# Antibody recognition of the histidine kinase 2 response regulatory domain

The target was the response regulatory domain of Arabidopsis thaliana histidine kinase 2: QILVVDDNLVNRRVAEGALKKYGAIVTCVESGKAALAMLKPPHNFDACFMDLQMPEMDGFEATRRVRELEREINKKIASGEVSAEMFCKFSSWHVPILAMTADVIQATHEECMKCGMDGYVSKPFEEEVLYTAVARFF

The starting antibody Fv had these heavy (H:) and light (L:) chains, each numbered sequentially: VH: QVQLVQSGAEVKKPGASVKVSCKASGYTSIVEFIEWVRQAPRQGLEWMGEIGLYSEYTRLNQKFKDRVTMTRDTSTSTVYMELSSLRSEDTAVYYCARRVPRRGMDYWGQGTLVTVSS VL: DIVMTQTPLSLSVTPGQPASISCRSSQSLVYYRGVQKLYWYLHKPGQPPQLLIYEASNRASGVPDRFSGSGSGTDFTLKISRVEAEDVGVYYCMQDRYFTITFGGGTKVEIK

Predicted structure:
């Protein structure tokens, strides 16, 4: 299962079509807030493509908040406060998050790393580049 | 049956650039990546970056980001690593290696010695 | 960047005897869903490096049963149950958990 987060309908449909061609089950949302709700552990997503430039909550902030939620849950599991059984038997929550960006300059790269992203892809992208990028993590 | 064949050894002067090629043959898939790893004399292995063989995907070690360019030619299944503004400490054997998901670097090229001397 | 520390720096082993190499990372290598992003490579004289162990404990194709990997989190071990002459070389651990792939400093294994 792949989550696609982009506020542009055309971008969502292009990404969805490209990923489905390679057998992915795709869920699309249009905002950082919706992405945060979908990525609160527990969930069954294998990876997320996160658009960087979105109104209100951009992809950097959405990612930072997801990583905060994951750290909180991981601490509780490690301390025994909650059981890993309650969280789908996972003891380490860190969903792969890949930025989607039109801008690959140095500053964008460093900001992606700081907020906790696992990689990025540049727009416009070819059909296979999205699947190739996420396959890295499986 | 997978093979990675690299270009030959090179001698360069400080300030020059070098471009090493790595031609892949054998089983291929869209999820294959070529890693670039170097080893300076009496030193360990150092990762430089990776490039998708059949996609635009790249990821670079930030140490080299201003000096390394990775490109590919899909018609010949060849990737290139270019290192610019060479210094004597860039003297090393440069390896390309294939990586597939989960498995690490399972096939390696023969290595390319790059010597930087005045 | 994640620092990978190997001990010992070198080993001199009598043929047929066991060997053990330690690798410690500066941060946990546990990734999403419990996957350990730790790998072992052998760099034999005159050859390119070769993959021995992936994801901490899985032997790569063609690697003999005498090689085994173990460990979790930050502490990992490669064991050779009976060292043979063909096992001579430098062993490296590698992590692929974080953005920049990093290797340990290497452990040279020689035959006495």
């Amino acid at each position: 299962q792949i989550l696609v987060v982009d506020d542009n309908l055309v971008n969502r449909r292009v990404a969805e079509g490209a990923l489905k061609k390679y057998g992915a089950i795709v869920t699309c949302v249009e905002s950082g807030k919706a992405a945060l709700a979908m990525l609160k552990p527990p969930h069954n997503f294998d990876a997320c493509f996160m658009d960087l430039q979105m109104p209100e909550m951009d992809g950097f902030e959405a990612t930072r908040r997801v990583r905060e939620l994951e750290r909180e849950i991981n601490k509780k599991i490690a301390s025994g406060e909650v059981s890993a059984e309650m969280f789908c038997k996972f003891s380490s929550w860190h969903v792969p998050i890949l930025a989607m960006t039109a801008d690959v300059i140095q500053a964008t790269h460093e900001e992606c790393m700081k907020c906790g992203m696992d990689g990025y892809v540049s727009k416009p992208f070819e059909e296979e580049v999205l699947y190739t990028a996420v396959a890295r993590f499986f | 049956q997978v093979q990675l064949v690299q270009s030959g050894a090179e001698v360069k002067k400080p300030g020059a650039s070098v471009k090493v090629s790595c031609k892949a043959s054998g089983y291929t898939s869209i999820v294959e990546f070529i890693e670039w790893v170097r080893q300076a004399p009496r030193q360990g292995l150092e990762w430089m970056g990776e490039i998708g063989l059949y996609s635009e995907y790249t990821r670079l070690n930030q140490k080299f980001k201003d000096r390394v360019t990775m490109t590919r030619d899909t018609s010949t299944s060849t990737v290139y690593m270019e290192l610019s503004s060479l210094r004597s400490e860039d003297t090393a054997v440069y390896y390309c290696a294939r990586r597939v998901p989960r498995r690490g670097m399972d096939y390696w090229g023969q290595g390319t010695l790059v010597t930087v001397s005045s | 960047d994640i620092v990978m520390t190997q001990t010992p720096l070198s080993l001199s082993v009598t043929p047929g005897q066991p060997a053990s190499i330690s690798c410690r990372s500066s941060q946990s290598l546990v990734y999403y869903r419990g996957v350990q992003k730790l790998y072992w490579y052998l760099h034999k004289p005159g050859q390119p490096p070769q993959l021995l162990i992936y994801e901490a404990s899985n032997r790569a194709s063609g690697v003999p049963d005498r090689f085994s990997g173990s460990g979790s989190g930050t502490d990992f071990t490669l064991k050779i149950s009976r060292v043979e002459a063909e096992d001579v070389g430098v062993y490296y651990c590698m992590q692929d958990r974080y953005f920049t792939i990093t290797f340990g400093g290497g452990t040279k294994v020689e035959i006495k």

All structures and binding outcomes described here were predicted computationally rather than measured.

## CDR-L1 and the heavy-chain loops

The first variant combined L:Y32R and L:R33A, and predicted binding was reduced relative to the start. The substitutions removed an aromatic ring from CDR-L1 and shifted a positive charge by one position. Neither antibody could be placed reliably on the target, so no contact explained the decline, and the start remained the current lead.

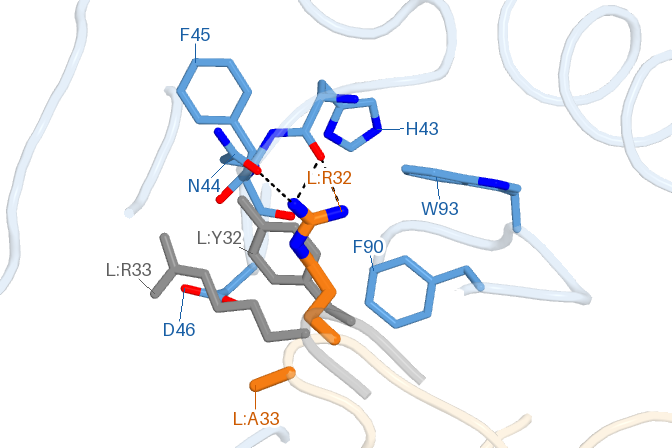
L:Y32R and L:R33A near target F45, D46 and F90, with the old binder laid onto the new pose (old side chains gray, new ones orange, target residues blue). The close-ups each come from a single predicted structure, whose polar contacts are dashed; some don't hold up in repeat predictions, and the text doesn't count them.

With H:I30E and H:P101A, predicted binding was essentially unchanged. An added acid in CDR-H1 and the loss of a rigid proline in CDR-H3 left the antibody's position as uncertain as before, and neither was kept.

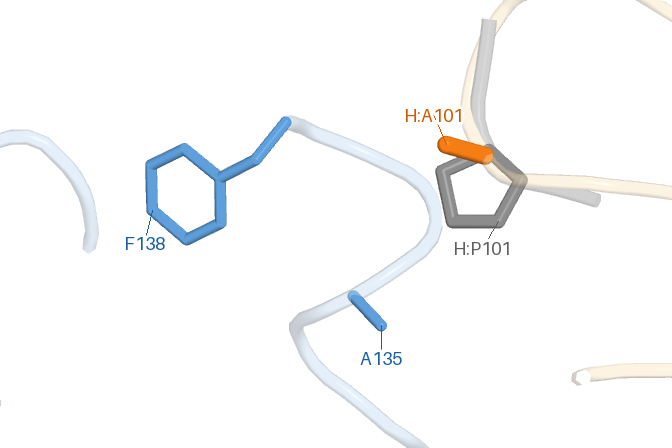
H:P101A beside target A135 and F138.

Pairing H:I30P with H:E56G also left predicted binding about the same. Proline restricts the backbone, whereas glycine loosens it and here removed a charge from CDR-H2. No dependable binding mode emerged, and the start was retained.

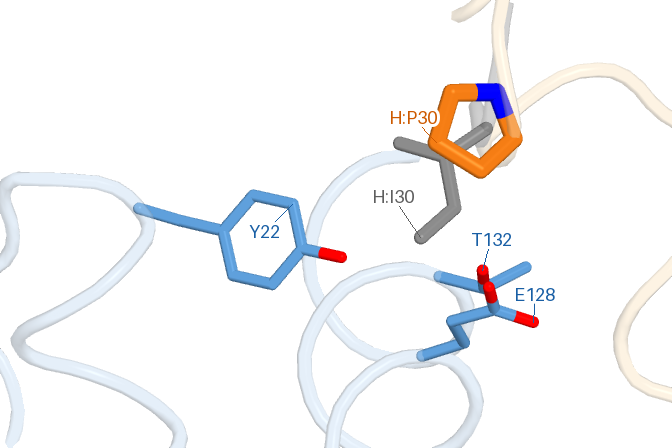
H:I30P with target Y22, E128 and T132.

H:Y57K together with L:Y32E reduced predicted binding. Both traded a tyrosine, in CDR-H2 and CDR-L1 respectively, for a charged side chain. The lost aromatic surface may have mattered, but the models were too uncertain to show how.

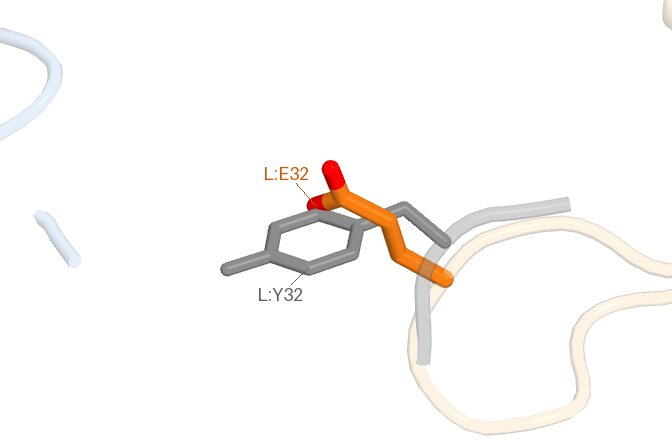
L:Y32E, with the old binder laid onto the new pose and no target residue near enough to draw.

The variant carrying H:I30M and H:E56S improved predicted binding and became the current lead. The antibody now adopted a well-defined position, in which H:S56 hydrogen-bonded to target E126 and H:M30 made no consistent contact. A glutamate at H:56 would probably have been repelled by that acid, whereas a serine hydroxyl could donate a hydrogen bond to it. This was a plausible explanation, although the substitutions were not tested separately.

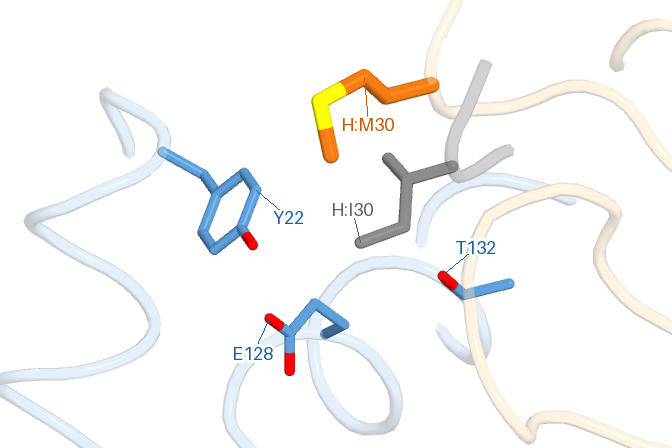
H:I30M with target Y22, E128 and T132.

## Around target D46 and the C-terminal helix

Predicted binding was reduced when H:P101M and L:R33H were introduced into the current lead. H:P101 had rested against A135 and R136 of the target helix, while methionine lay against target F138 instead. Histidine at L:33 preserved the packing with target F90 and the backbone hydrogen bond to target S92, but lost the salt bridge to target D46, as expected of a shorter, mostly neutral side chain. New packing of H:S55 against target T132 and H:R102 against target F137 apparently did not compensate.

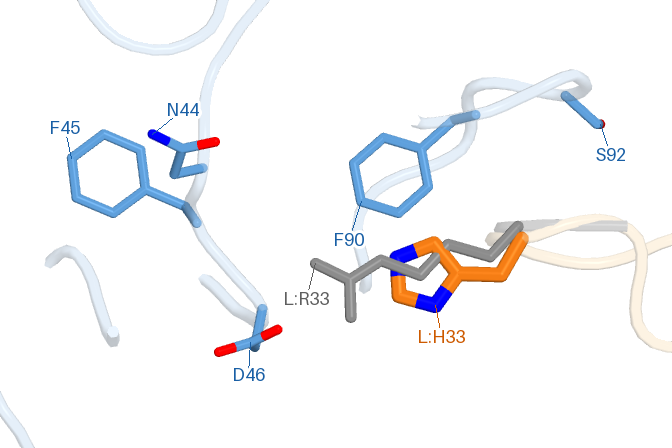
L:R33H among target D46, F90 and S92.

H:P101I with L:Y32K greatly reduced predicted binding, and the complex lost its defined arrangement. In the current lead, L:Y32 hydrogen-bonded to the backbone of target F45 and lay against target D46, W93, H94, V95 and P96. Lysine offered no flat ring to cover this surface, and isoleucine may have altered the CDR-H3 shape set by proline. Either could have been responsible.

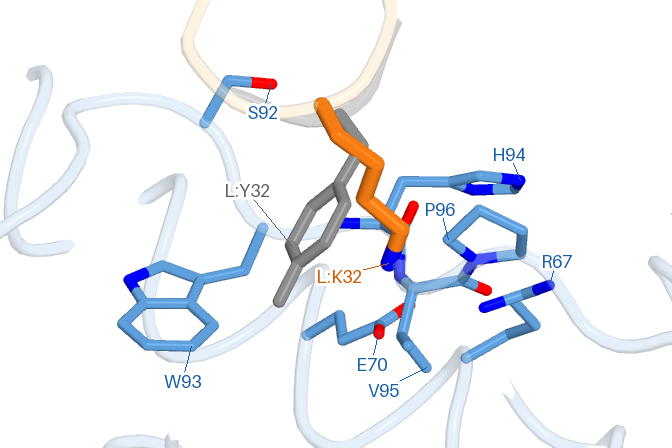
L:Y32K near target W93, H94, V95 and P96, with the variant laid onto the earlier design's pose.

Combining H:S55Y and H:R102L sharply reduced predicted binding. H:S55 had touched target E128 and hydrogen-bonded to target T132, while H:R102 had leaned on target F138. The variant could not be positioned with confidence. Tyrosine may have been too bulky so close to the helix, and leucine lacked arginine's reach and charge.

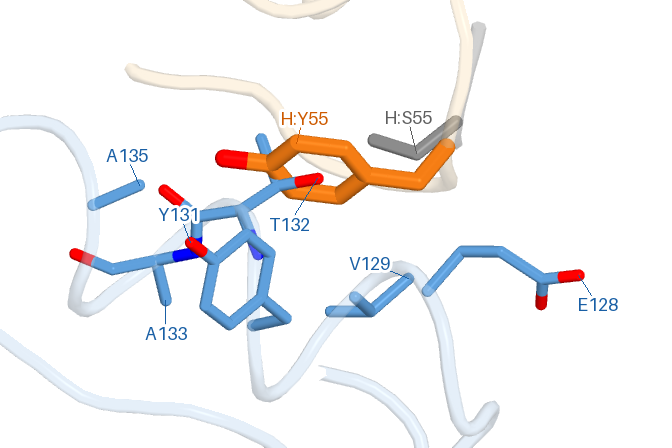
H:S55Y near target E128, Y131 and T132, with the variant laid onto the earlier design's pose.

## The light chain around target H94 and D118

For L:Y32V with L:F99N, predicted binding was greatly reduced, leaving no trustworthy model of the complex. L:F99 of CDR-L3 had nestled among target H109, C112, M113, M117, D118, G119 and Y120. That patch, rich in sulfur-containing and aromatic side chains, probably suited phenylalanine better than a small polar amide. Valine also removed the ring at L:32, so the loss could not be assigned to one site.

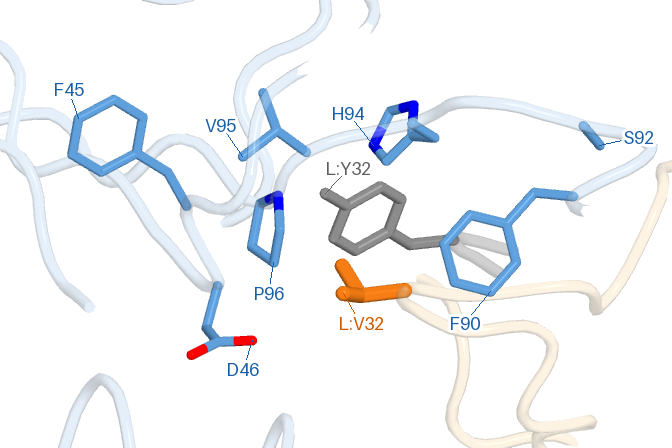
L:Y32V with target F45, D46, H94 and P96.

L:Y31R and L:Y32H left predicted binding roughly unchanged and were not carried forward. L:Y31 had contacted target H94, P96, D118 and F137, with a hydrogen bond to D118. Arginine engaged only F137, through packing and a hydrogen bond to its backbone. L:H32 retained most of the tyrosine's packing and hydrogen-bonded to the backbones of target F45 and H94, suggesting that another polar ring could serve there. Elsewhere, L:R97 gained a salt bridge to target D118, while L:F99 lost contact with target M117 and D118. Gains and losses may have cancelled.

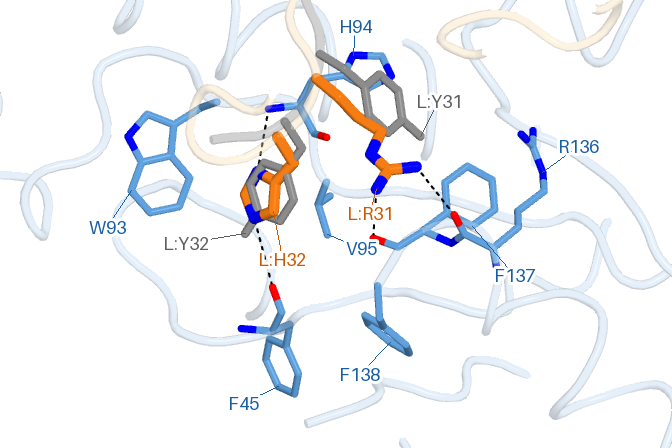
L:Y31R and L:Y32H beside target F45, H94 and F137.

A large reduction in predicted binding followed H:V31W with L:Y31K, and the antibody's placement became uncertain. H:V31 had fitted against target Y131 and A135, where tryptophan may have crowded the helix. Lysine removed the ring at L:31, but arginine had been tolerated there with a different partner substitution, so ring loss alone was an incomplete explanation.

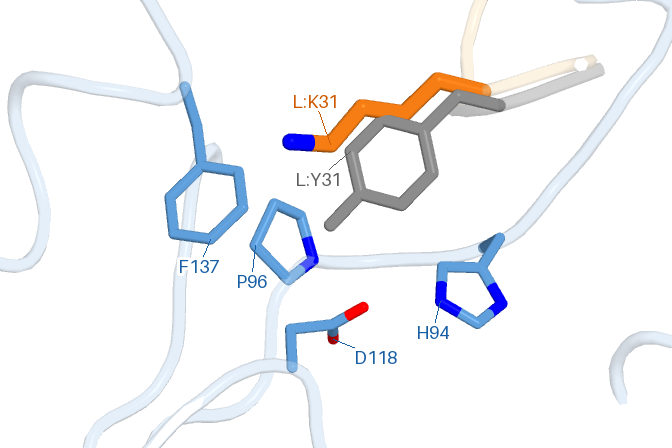
L:Y31K near target H94, P96, D118 and F137, with the variant laid onto the earlier design's pose.

H:M30I and L:Y31F greatly improved predicted binding, and this variant became the current lead. H:30, restored to its starting isoleucine, still had no persistent contact. L:F31 kept the packing against target H94, P96, D118 and F137 but gave up the hydrogen bond to D118, so the hydroxyl appeared dispensable.

The interface also shifted elsewhere. H:Y57 gained packing and a hydrogen bond with target R136, and H:S55 settled against target T132. H:P101 moved off target A135, while L:Y32 lost its contact with target W93 and its hydrogen bond to target F45. The benefit may have come from this wider reseating, since the local contacts did not explain its size.

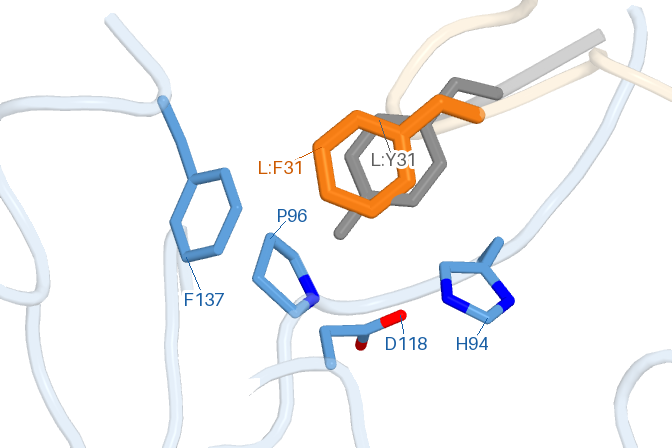
L:Y31F among target H94, P96, D118 and F137.

With L:R97K and L:F99H, predicted binding was strongly reduced. In the current lead, L:R97 formed a salt bridge with target D118 and a hydrogen bond with target H94. Lysine, lacking the broad guanidinium group, merely touched H94. Histidine at L:99 still met target H109, M113 and Y120 but lost C112, M117, D118 and G119, consistent with a preference for a larger nonpolar ring. L:Y32 gained a backbone hydrogen bond to target H94, but H:Y57 disengaged from target R136.

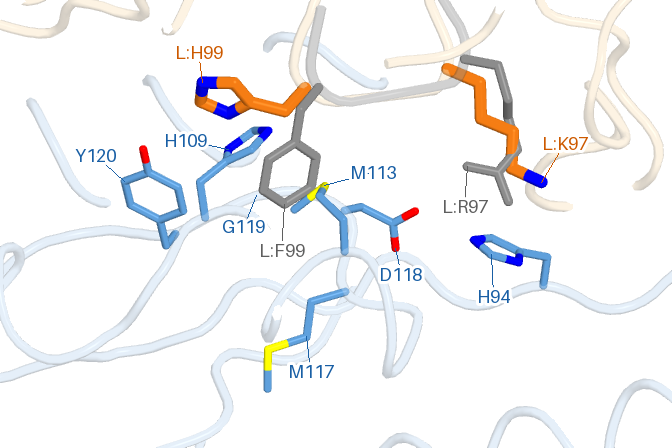
L:R97K and L:F99H with target H94, H109, M113, D118 and Y120.

## CDR-H2 beside target E128 and T132

H:G52A with H:Y54D improved predicted binding, and both were kept. Alanine brushed target T132, where glycine had made no lasting contact, and H:54 only grazed target E128 before and after. H:Y57 gained packing against target V129, while H:S55 lost its packing against target T132. Alanine may have steadied the loop, but these marginal contacts did not readily explain the gain, particularly with an aspartate placed near a target glutamate.

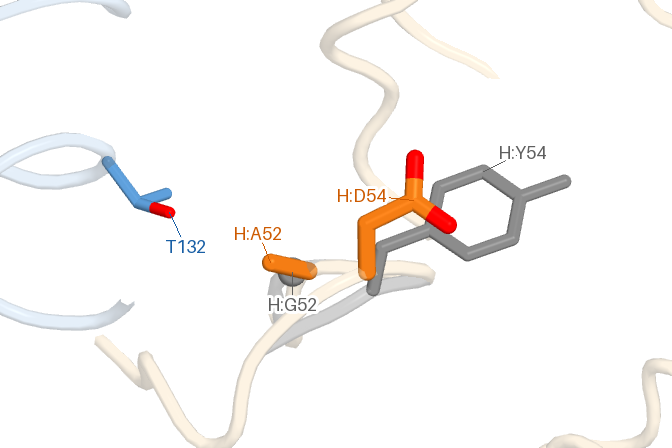
H:G52A and H:Y54D beside target T132.

## The interface as a whole

This last variant ranked best overall, with predicted binding greatly improved over the start. It differed from the start by H:G52A, H:Y54D, H:E56S and L:Y31F.

Its sequence was: VH: QVQLVQSGAEVKKPGASVKVSCKASGYTSIVEFIEWVRQAPRQGLEWMGEIALDSSYTRLNQKFKDRVTMTRDTSTSTVYMELSSLRSEDTAVYYCARRVPRRGMDYWGQGTLVTVSS VL: DIVMTQTPLSLSVTPGQPASISCRSSQSLVFYRGVQKLYWYLHKPGQPPQLLIYEASNRASGVPDRFSGSGSGTDFTLKISRVEAEDVGVYYCMQDRYFTITFGGGTKVEIK

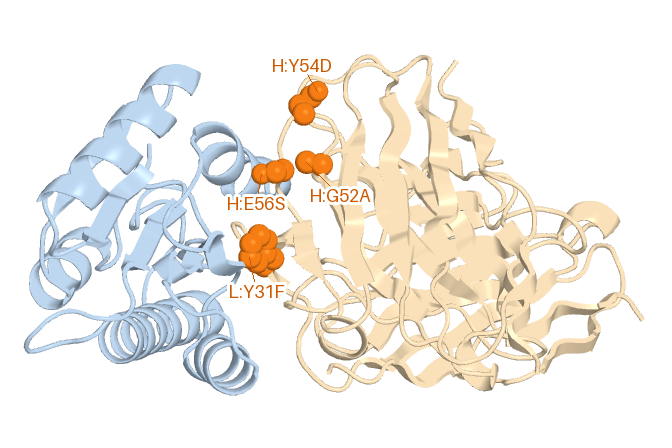
The final complex, with the target pale blue, the binder pale orange and side chains that differ from the start shown as orange spheres.

On the light chain, the predictions favored aromatic rings accompanied by arginines. Phenylalanine suited both L:99, in the patch around target M113 and Y120, and L:31, against target H94, P96 and F137. L:32 appeared to need a polar ring, tyrosine or possibly histidine, near target P96. L:R33 and L:R97 paired with target D46 and D118, respectively.

On the heavy chain, the predictions favored compact residues near the target's C-terminal helix: H:V31 at A135, H:P101 at R136, and H:S55 and H:S56 hydrogen-bonding to T132 and E126. The rings of H:F33 and H:Y57 covered target T132 and R136, and H:R102 reached target F137 and F138.

The changes to avoid were bulky rings at H:31 or H:55, larger aliphatic residues at H:101, nonaromatic residues at L:32, polar residues at L:99 and replacement of the salt-bridging arginines. Because every variant carried paired substitutions, each of these preferences remained an inference.